The binder covers a patch of pyridoxamine 5'-phosphate oxidase from Pseudomonas made up of two helices, the edge of a β-sheet and nearby loops. It is a 63-residue minibinder with a three-stranded sheet and a C-terminal tail. All structures here are computed, and every effect reflects how a model rates the interface, with nothing measured.

Target: MTPRPIEQFHHWWNEVKSTHALEHPGAMCVSTTDENGFPNARFVDLKSVDEEGFVFCTFLDSQKGNELQHNPKVALTFWWERPGYQVRVKGISSPVAKEKAEVYWQSRSRSAQLTTISCQQSQPLSSKQEMLEKFQNMKKAVGDNPIHKPENWGAFIVRPVTIEFLTFRESRLHLRECYTETPKGWEKKLLQP

Starting binder: EERIRFIRVVPTDNGIVVVAVFDENGSAKFYEFDESDLTDEEKEEIAELQKQFRAQDSDDYFQ

In silico complex, binder last:
């Protein structure tokens, strides 16, 4: 049976995790587009992946959050130097329902939740000292109380349109296997390096 | 059928309980139950499953 690209991703993902060679194997570069057509890119953490797509969490009013709300077309890139794999995803993002976003929030440590509510991602900061003061003030203000998910924090799911798997070769004749979604399912092509 | 890594049970404000099952492949399956439809025995079973498959924290490094 010809594997579907998400099945191939799970296979590589399990292999990469089992080697323990990478400290952050879930790190992926998310490329978004601003209102003028310029790309912006930054790393985020993959939270889950299945046939519906790739999930990551973020501030919905961050640069990436605002850009995805205006233009949901997105690229994801993984680099796993060991065992020498790259994955490139082109897809369409959509917001994850609040009930599901709450699951991801409750999966965060209290320390991570505190950091999240202490900052306004992408906003100017006058000094490093101001950042430390904001954190300490928030820690003091919340005390031992539950830290609720803020309204401006949530998740996006990226439904893949193409997924490319690159296998590094010492010869530099890298294997590129590109899957493209069609009305009849996924089509696989080999691409030159 | 993939091995379960952990289960998280999340009550919501509208009387729906979300049971999230995360497997070793990184997939997440979400099941929604109306809390009013659950018996006390079913609630205890759900609580025991979450305990059996206790979730670990999953923090972001890059945010």
């Amino acid at each position: 049976m010809t594997p579907r690209p998400i099945e191939q991703f799970h296979h590589w993902w399990n292999e990469v995790k089992s080697t323990h060679a990478l400290e952050h194997p879930g790190a992926m570069c998310v490329s978004t587009t601003d209102e003028n057509g310029f790309p912006n890119a930054r790393f985020v953490d993959l939270k889950s992946v299945d046939e519906e797509g790739f999930v990551f969490c973020t501030f919905l009013d961050s640069q990436k959050g605002n850009e995805l709300q205006h233009n949901p077309k997105v690229a994801l890139t993984f680099w796993w130097e060991r065992p020498g794999y790259q994955v490139r995803v082109k897809g369409i993002s959509s917001p994850v329902a609040k009930e599901k976003a709450e699951v991801y929030w409750q999966s965060r440590s209290r320390s991570a939740q505190l950091t999240t509510i202490s900052c306004q991602q992408s906003q100017p900061l006058s000094s490093k000292q101001e950042m430390l003061e904001k954190f300490q003030n928030m820690k003091k203000a919340v005390g031992d109380n539950p830290i609720h998910k803020p309204e401006n924090w949530g998740a996006f799911i990226v439904r893949p349109v193409t997924i490319e798997f690159l296998t590094f070769r010492e010869s530099r004749l890298h294997l590129r296997e590109c899957y493209t979604e069609t009305p009849k399912g996924w089509e696989k092509k080999l691409l030159q390096p | 059928e993939e091995r379960i890594r952990f289960i998280r049970v999340v009550p919501t404000d509208n009387g729906i309980v979300v049971v999230a099952v995360f497997d070793e492949n990184g997939s997440a399956k979400f099941y929604e139950f109306d809390e009013s439809d659950l018996t006390d025995e079913e609630k205890e079973e759900i609580a025991e499953l979450q305990k059996q498959f206790r979730a670990q924290d999953s923090d972001d490094y890059f945010q």

At the start, the binder's sheet lies on the target helix bearing V103, its third strand pairs with target V49, and its tail runs past target D45. Mutations are always in the binder, and each variant builds on the best design so far.

The first variant is G26->D, where glycine pairs through its backbone with target V49. The predicted effect is positive, and the mutation is kept. The aspartate preserves that pairing, hydrogen-bonds to target W13 and forms a salt bridge with target K17, so it probably helps by reaching polar partners that glycine cannot.

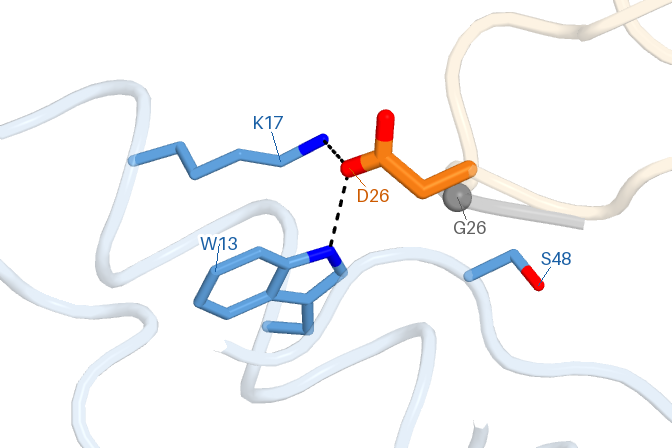
G26->D near target W13, K17 and S48, with the old residue in gray, the new in orange and the target in blue. Throughout, dashed lines are the polar contacts of just the one model drawn; a bond that most other predictions lack is treated as absent in the text.

In N14->Y/N25->M/Q63->L, binder N25 starts out against target H10 and hydrogen-bonded to target N14, while the other two residues only graze the target. This is a much poorer predicted binder, with no reliable placement. Losing the N25 hydrogen bond may contribute.

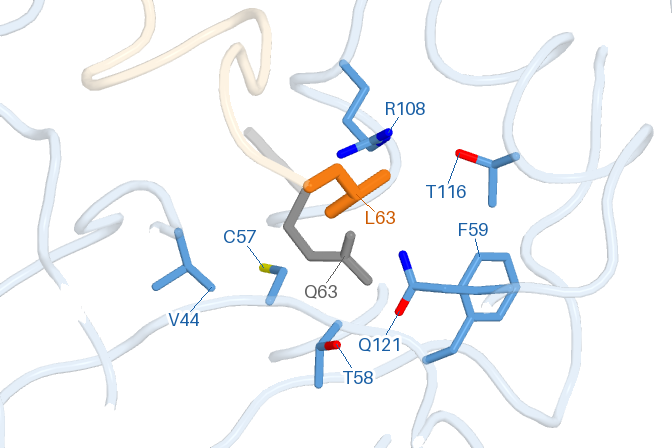
Q63->L near target V44, C57, F59 and Q121.

N25->H/A28->K/S58->Y replaces the same asparagine, an alanine skimming target S48, D50 and Y104, and a serine hydrogen-bonded to target K47 and S107. The calculation strongly disfavors it and settles on no clear pose. The larger side chains may crowd the interface.

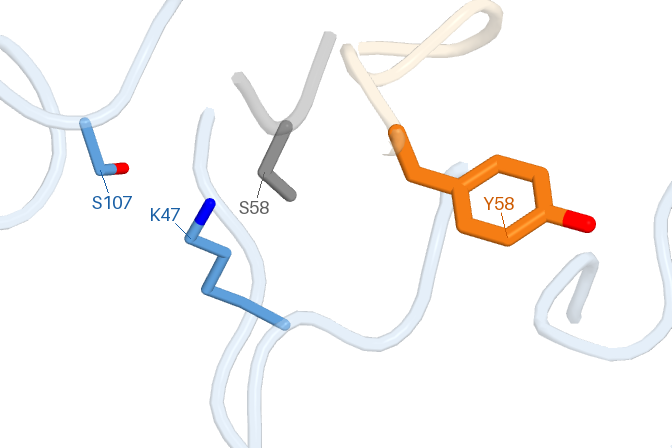
S58->Y beside target K47 and S107.

Next is R8->K/A28->L/Q56->L. Binder R8 lies on target Q106 and S107 and hydrogen-bonds to both, whereas A28 and Q56 make only glancing contact. By the model, the variant is far less likely to bind. Its position is uncertain, leaving no contacts to explain why.

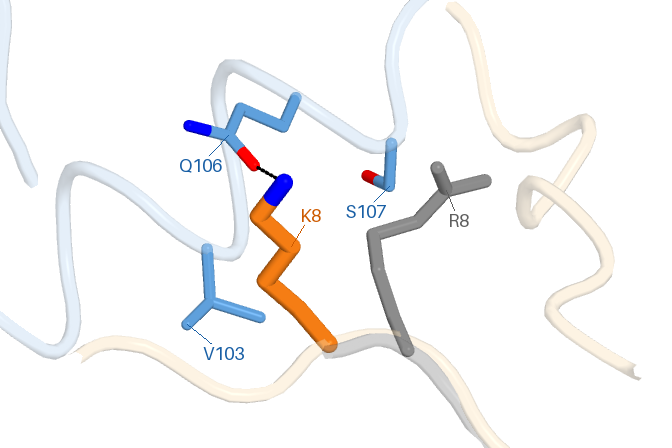
R8->K beside target V103, Q106 and S107.

R8->I/A28->V/Y61->P revisits R8 and A28 and also changes a tyrosine that rests on target H24 and bonds through its backbone to target D45. The set is predicted to be advantageous and is carried forward. Binder I8 packs against target V103, Q106 and S107, the V28 backbone bonds to target D50, and P61 keeps the H24 contact but not the D45 bond. Nonpolar packing on the helix may outweigh the lost hydrogen bonds, though no mutation can be credited alone.

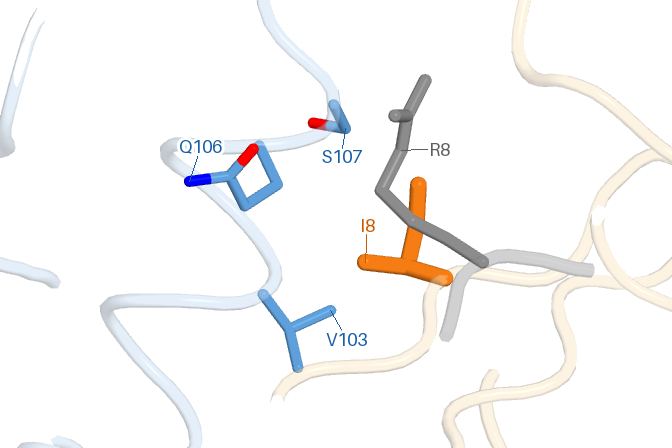
R8->I beside target V103, Q106 and S107.

I8->T/V18->T/N25->G alters that new isoleucine, a valine brushing target E99 and V103, and the asparagine at target H10 and N14. The predicted effect is strongly negative, and the model cannot place the binder with confidence. Less nonpolar surface and the missing N25 side chain could both matter.

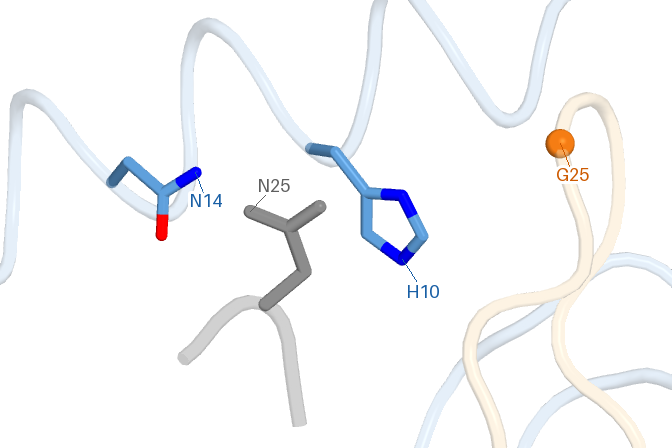
N25->G near target H10 and N14, overlaid on the earlier pose.

A20->I/N25->D/D60->E changes N25 together with an alanine on target V103 and an aspartate that forms salt bridges with target K47 and R108. Binding is predicted to be much weaker, with no dependable pose. Isoleucine may be too bulky at position 20, but the three effects cannot be separated.

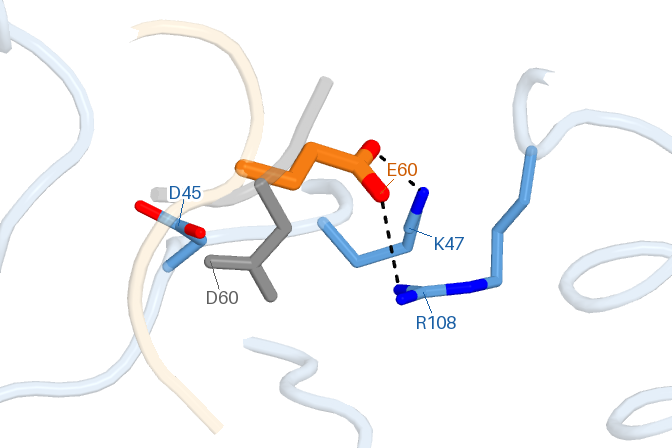
D60->E near target D45, K47 and R108.

In A47->F/D59->N/Q63->N, the alanine has no lasting target contact, D59 hydrogen-bonds to target S109, and Q63 to the backbone of target C57. The calculation favors this variant, which becomes the best design so far. The binder's N63 backbone now bonds to target D45 and R108, and its F62 backbone to D45. Binder F47 makes no steady contact, N59 merely brushes target H24, and D60 loses its bridge to R108. A better-seated tail is a plausible reason.

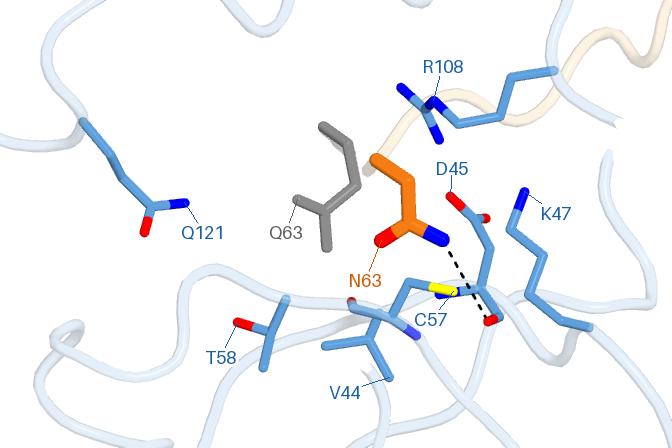
Q63->N among target V44, D45, K47, C57 and R108.

I7->V shortens a first-strand residue with no persistent target contact. It is predicted to be tolerated, with no real gain, so isoleucine stays. Valine does not engage the target either, which probably accounts for the result.

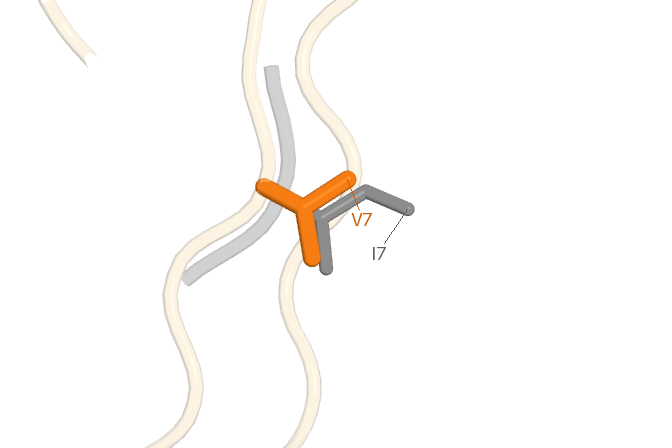
I7->V, with no target residue close enough to draw.

A20->G removes the methyl group resting on target V103. The result is a poorer predicted binder. Glycine hardly reaches V103, and although binder V18 picks up target E99, the lost packing and a more flexible strand probably cost more.

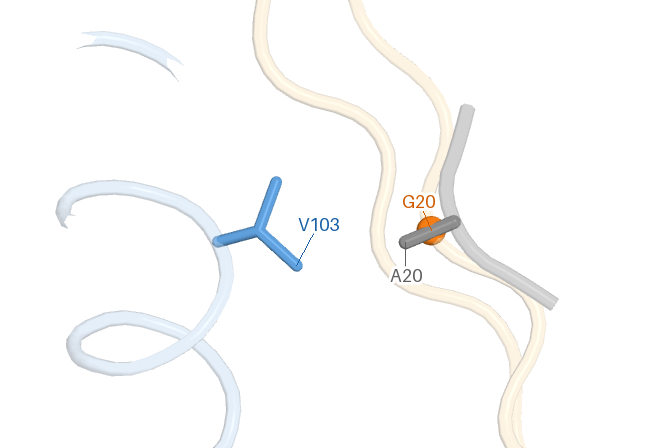
A20->G beside target V103.

D26->K reverses the charge of the residue bonded to target W13 and K17. The model finds it less likely to bind. Lysine keeps the V49 pairing, lies on target W13 and bonds to the backbone of target L46, while binder S27 trades its bonds to target H10 and V49 for one to D50. A positive charge near target K17 is a likely liability.

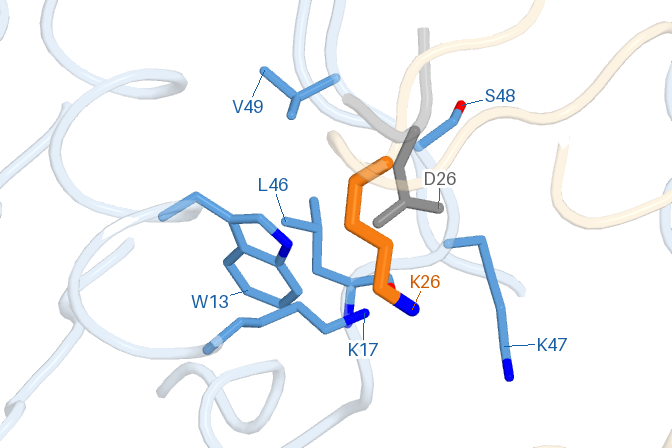
D26->K near target W13, K17, L46 and V49.

I8->M swaps the branched side chain on target V103, Q106 and S107 for a flexible one. The predicted effect is negative. Methionine touches the same residues, and binder V10 even gains target Q106, so the contacts do not explain the loss.

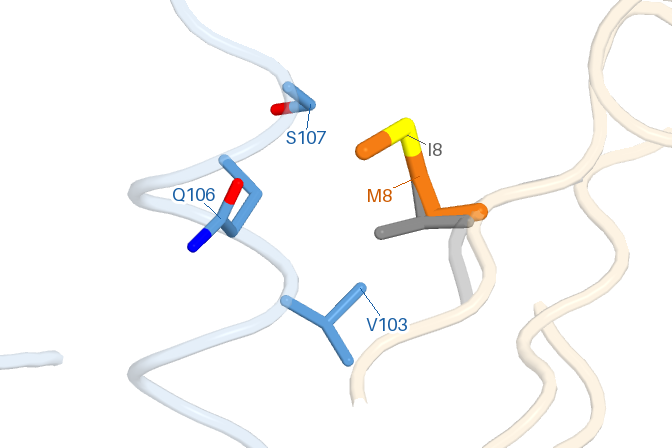
I8->M beside target V103, Q106 and S107.

V18->H/P61->N/F62->V involves the valine skimming target E99 and V103, the proline on target H24, and a phenylalanine packed against target A27, F43, V44 and D45. It is predicted to be very damaging. The binder shifts, and H18 meets target E99, but neither N61 nor V62 holds a steady contact. The tail appears to have lost its anchor.

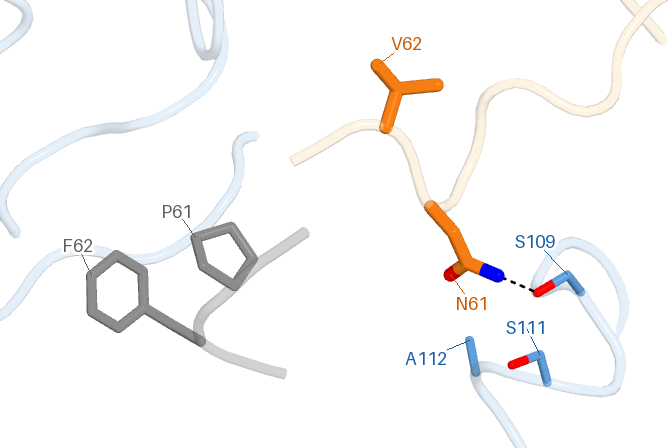
F62->V and P61->N with target S109, S111 and A112, the old binder overlaid on the variant's pose.

F6->M/A20->F/F30->L rearranges the aromatic residues of the sheet. Beforehand, binder F6 lies on target S107, A20 on V103, and F30 on K100, V103 and Y104. The calculation heavily disfavors the variant and finds no trustworthy pose. The sheet may no longer match the helix's shape.

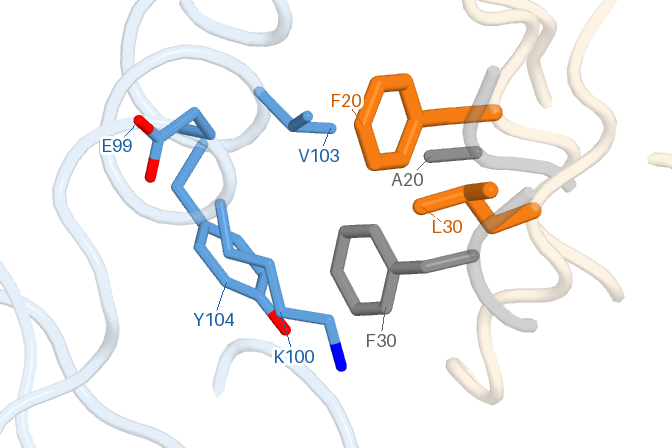
F30->L and A20->F near target E99, K100, V103 and Y104.

I7->V/N14->E/E32->F changes residues that all lack steady target contact. This is a far poorer predicted binder, with no settled placement, and the earlier contacts offer no explanation. Since I7->V is neutral alone, the other two mutations are the likelier cause.

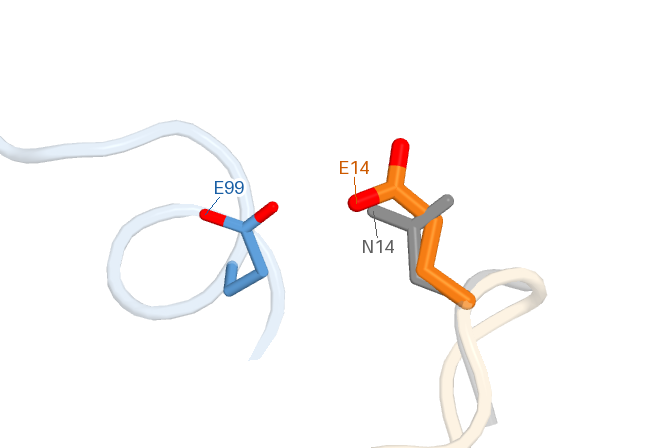
N14->E near target E99, overlaid on the earlier pose.

D57->E/D60->E/F62->L acts on the tail, where D57 touches target S109, D60 pairs with target K47, and F62 sits on target A27, F43, V44 and D45. The predicted effect is severely negative and the pose unreliable. Although the mutations are conservative, exact length and shape may matter here.

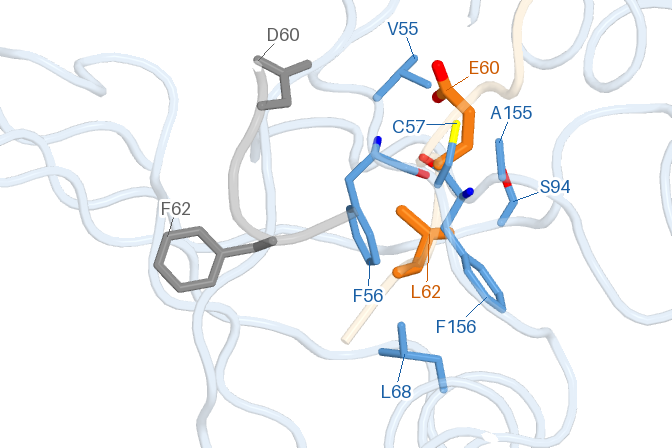
F62->L and D60->E, overlaid on the earlier pose, with target V55, F56, C57 and F156.

D26->Y puts a ring in place of the aspartate bonded to target W13 and K17. Predicted binding is essentially unchanged, and aspartate is retained. Tyrosine keeps the V49 pairing and packs along target W13, L46, K47 and S48, which suggests that packing can stand in for the salt bridge.

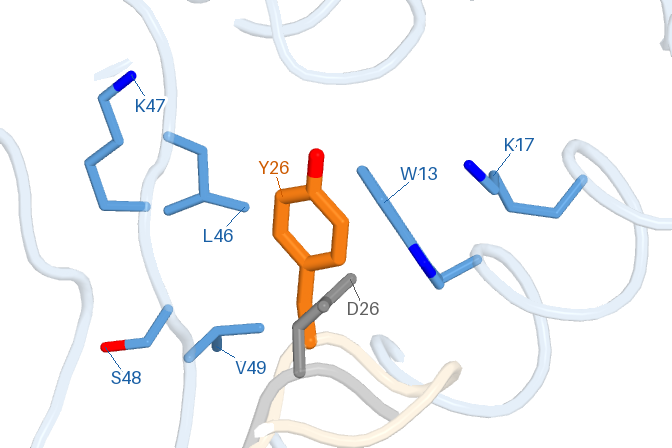
D26->Y near target W13, K17, L46, K47 and S48.

R5->E/I8->V/F22->I changes an arginine close to the like charge of target K17, the isoleucine on target V103, Q106 and S107, and a phenylalanine on target V103 and Y104. The model makes binding much less likely and yields no convincing pose. Any relief of repulsion is perhaps outweighed by thinner packing on the helix.

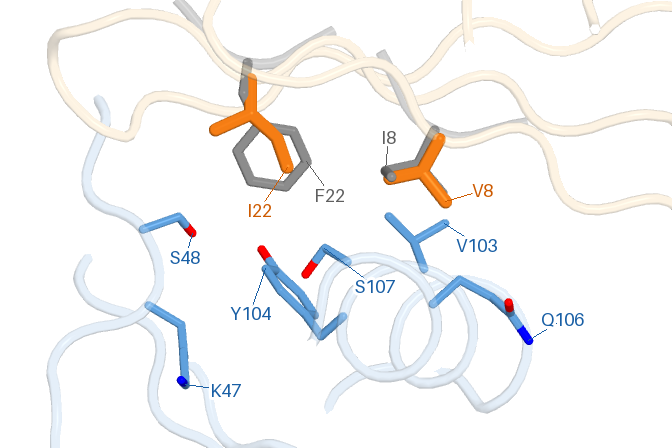
I8->V and F22->I near target V103, Y104, Q106 and S107.

The best design overall carries R8->I/G26->D/A28->V/A47->F/D59->N/Y61->P/Q63->N. It has a confidently modelled interface and is a far better predicted binder than the start.

Final binder: EERIRFIIVVPTDNGIVVVAVFDENDSVKFYEFDESDLTDEEKEEIFELQKQFRAQDSNDPFN

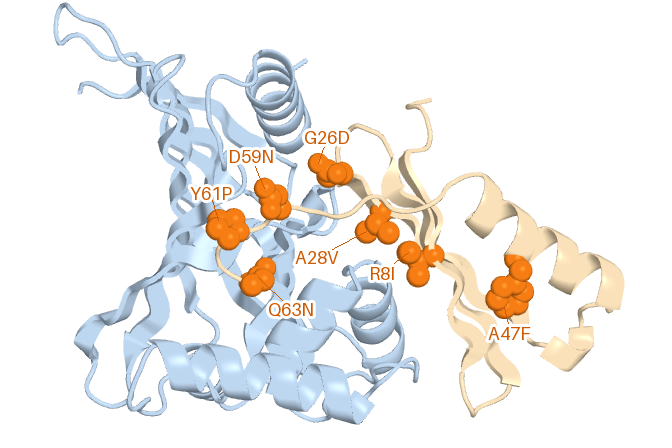
The final complex, with the target in pale blue, the binder in pale orange and the mutated side chains as orange spheres.

On this target, the predictions favor a closely fitted nonpolar face over V103 and Y104, made from binder I8, V10, A20, F22 and F30. Single mutations support isoleucine over methionine at position 8 and alanine over glycine at 20. At the target's sheet edge, the predictions favor backbone bonds to V49 and D50, with aspartate or tyrosine at binder position 26 beside target W13. Lysine is best avoided there.

The evidence elsewhere comes from combined mutations and is less certain. It favors keeping binder N25 at target H10 and N14, D60 at target K47, and the F62 ring on target A27, F43 and V44, with the tail's backbone bonded to target D45. Variants that enlarge binder A20, shrink F22, F30 or F62, or replace N25 or D60 are all predicted to bind far more weakly.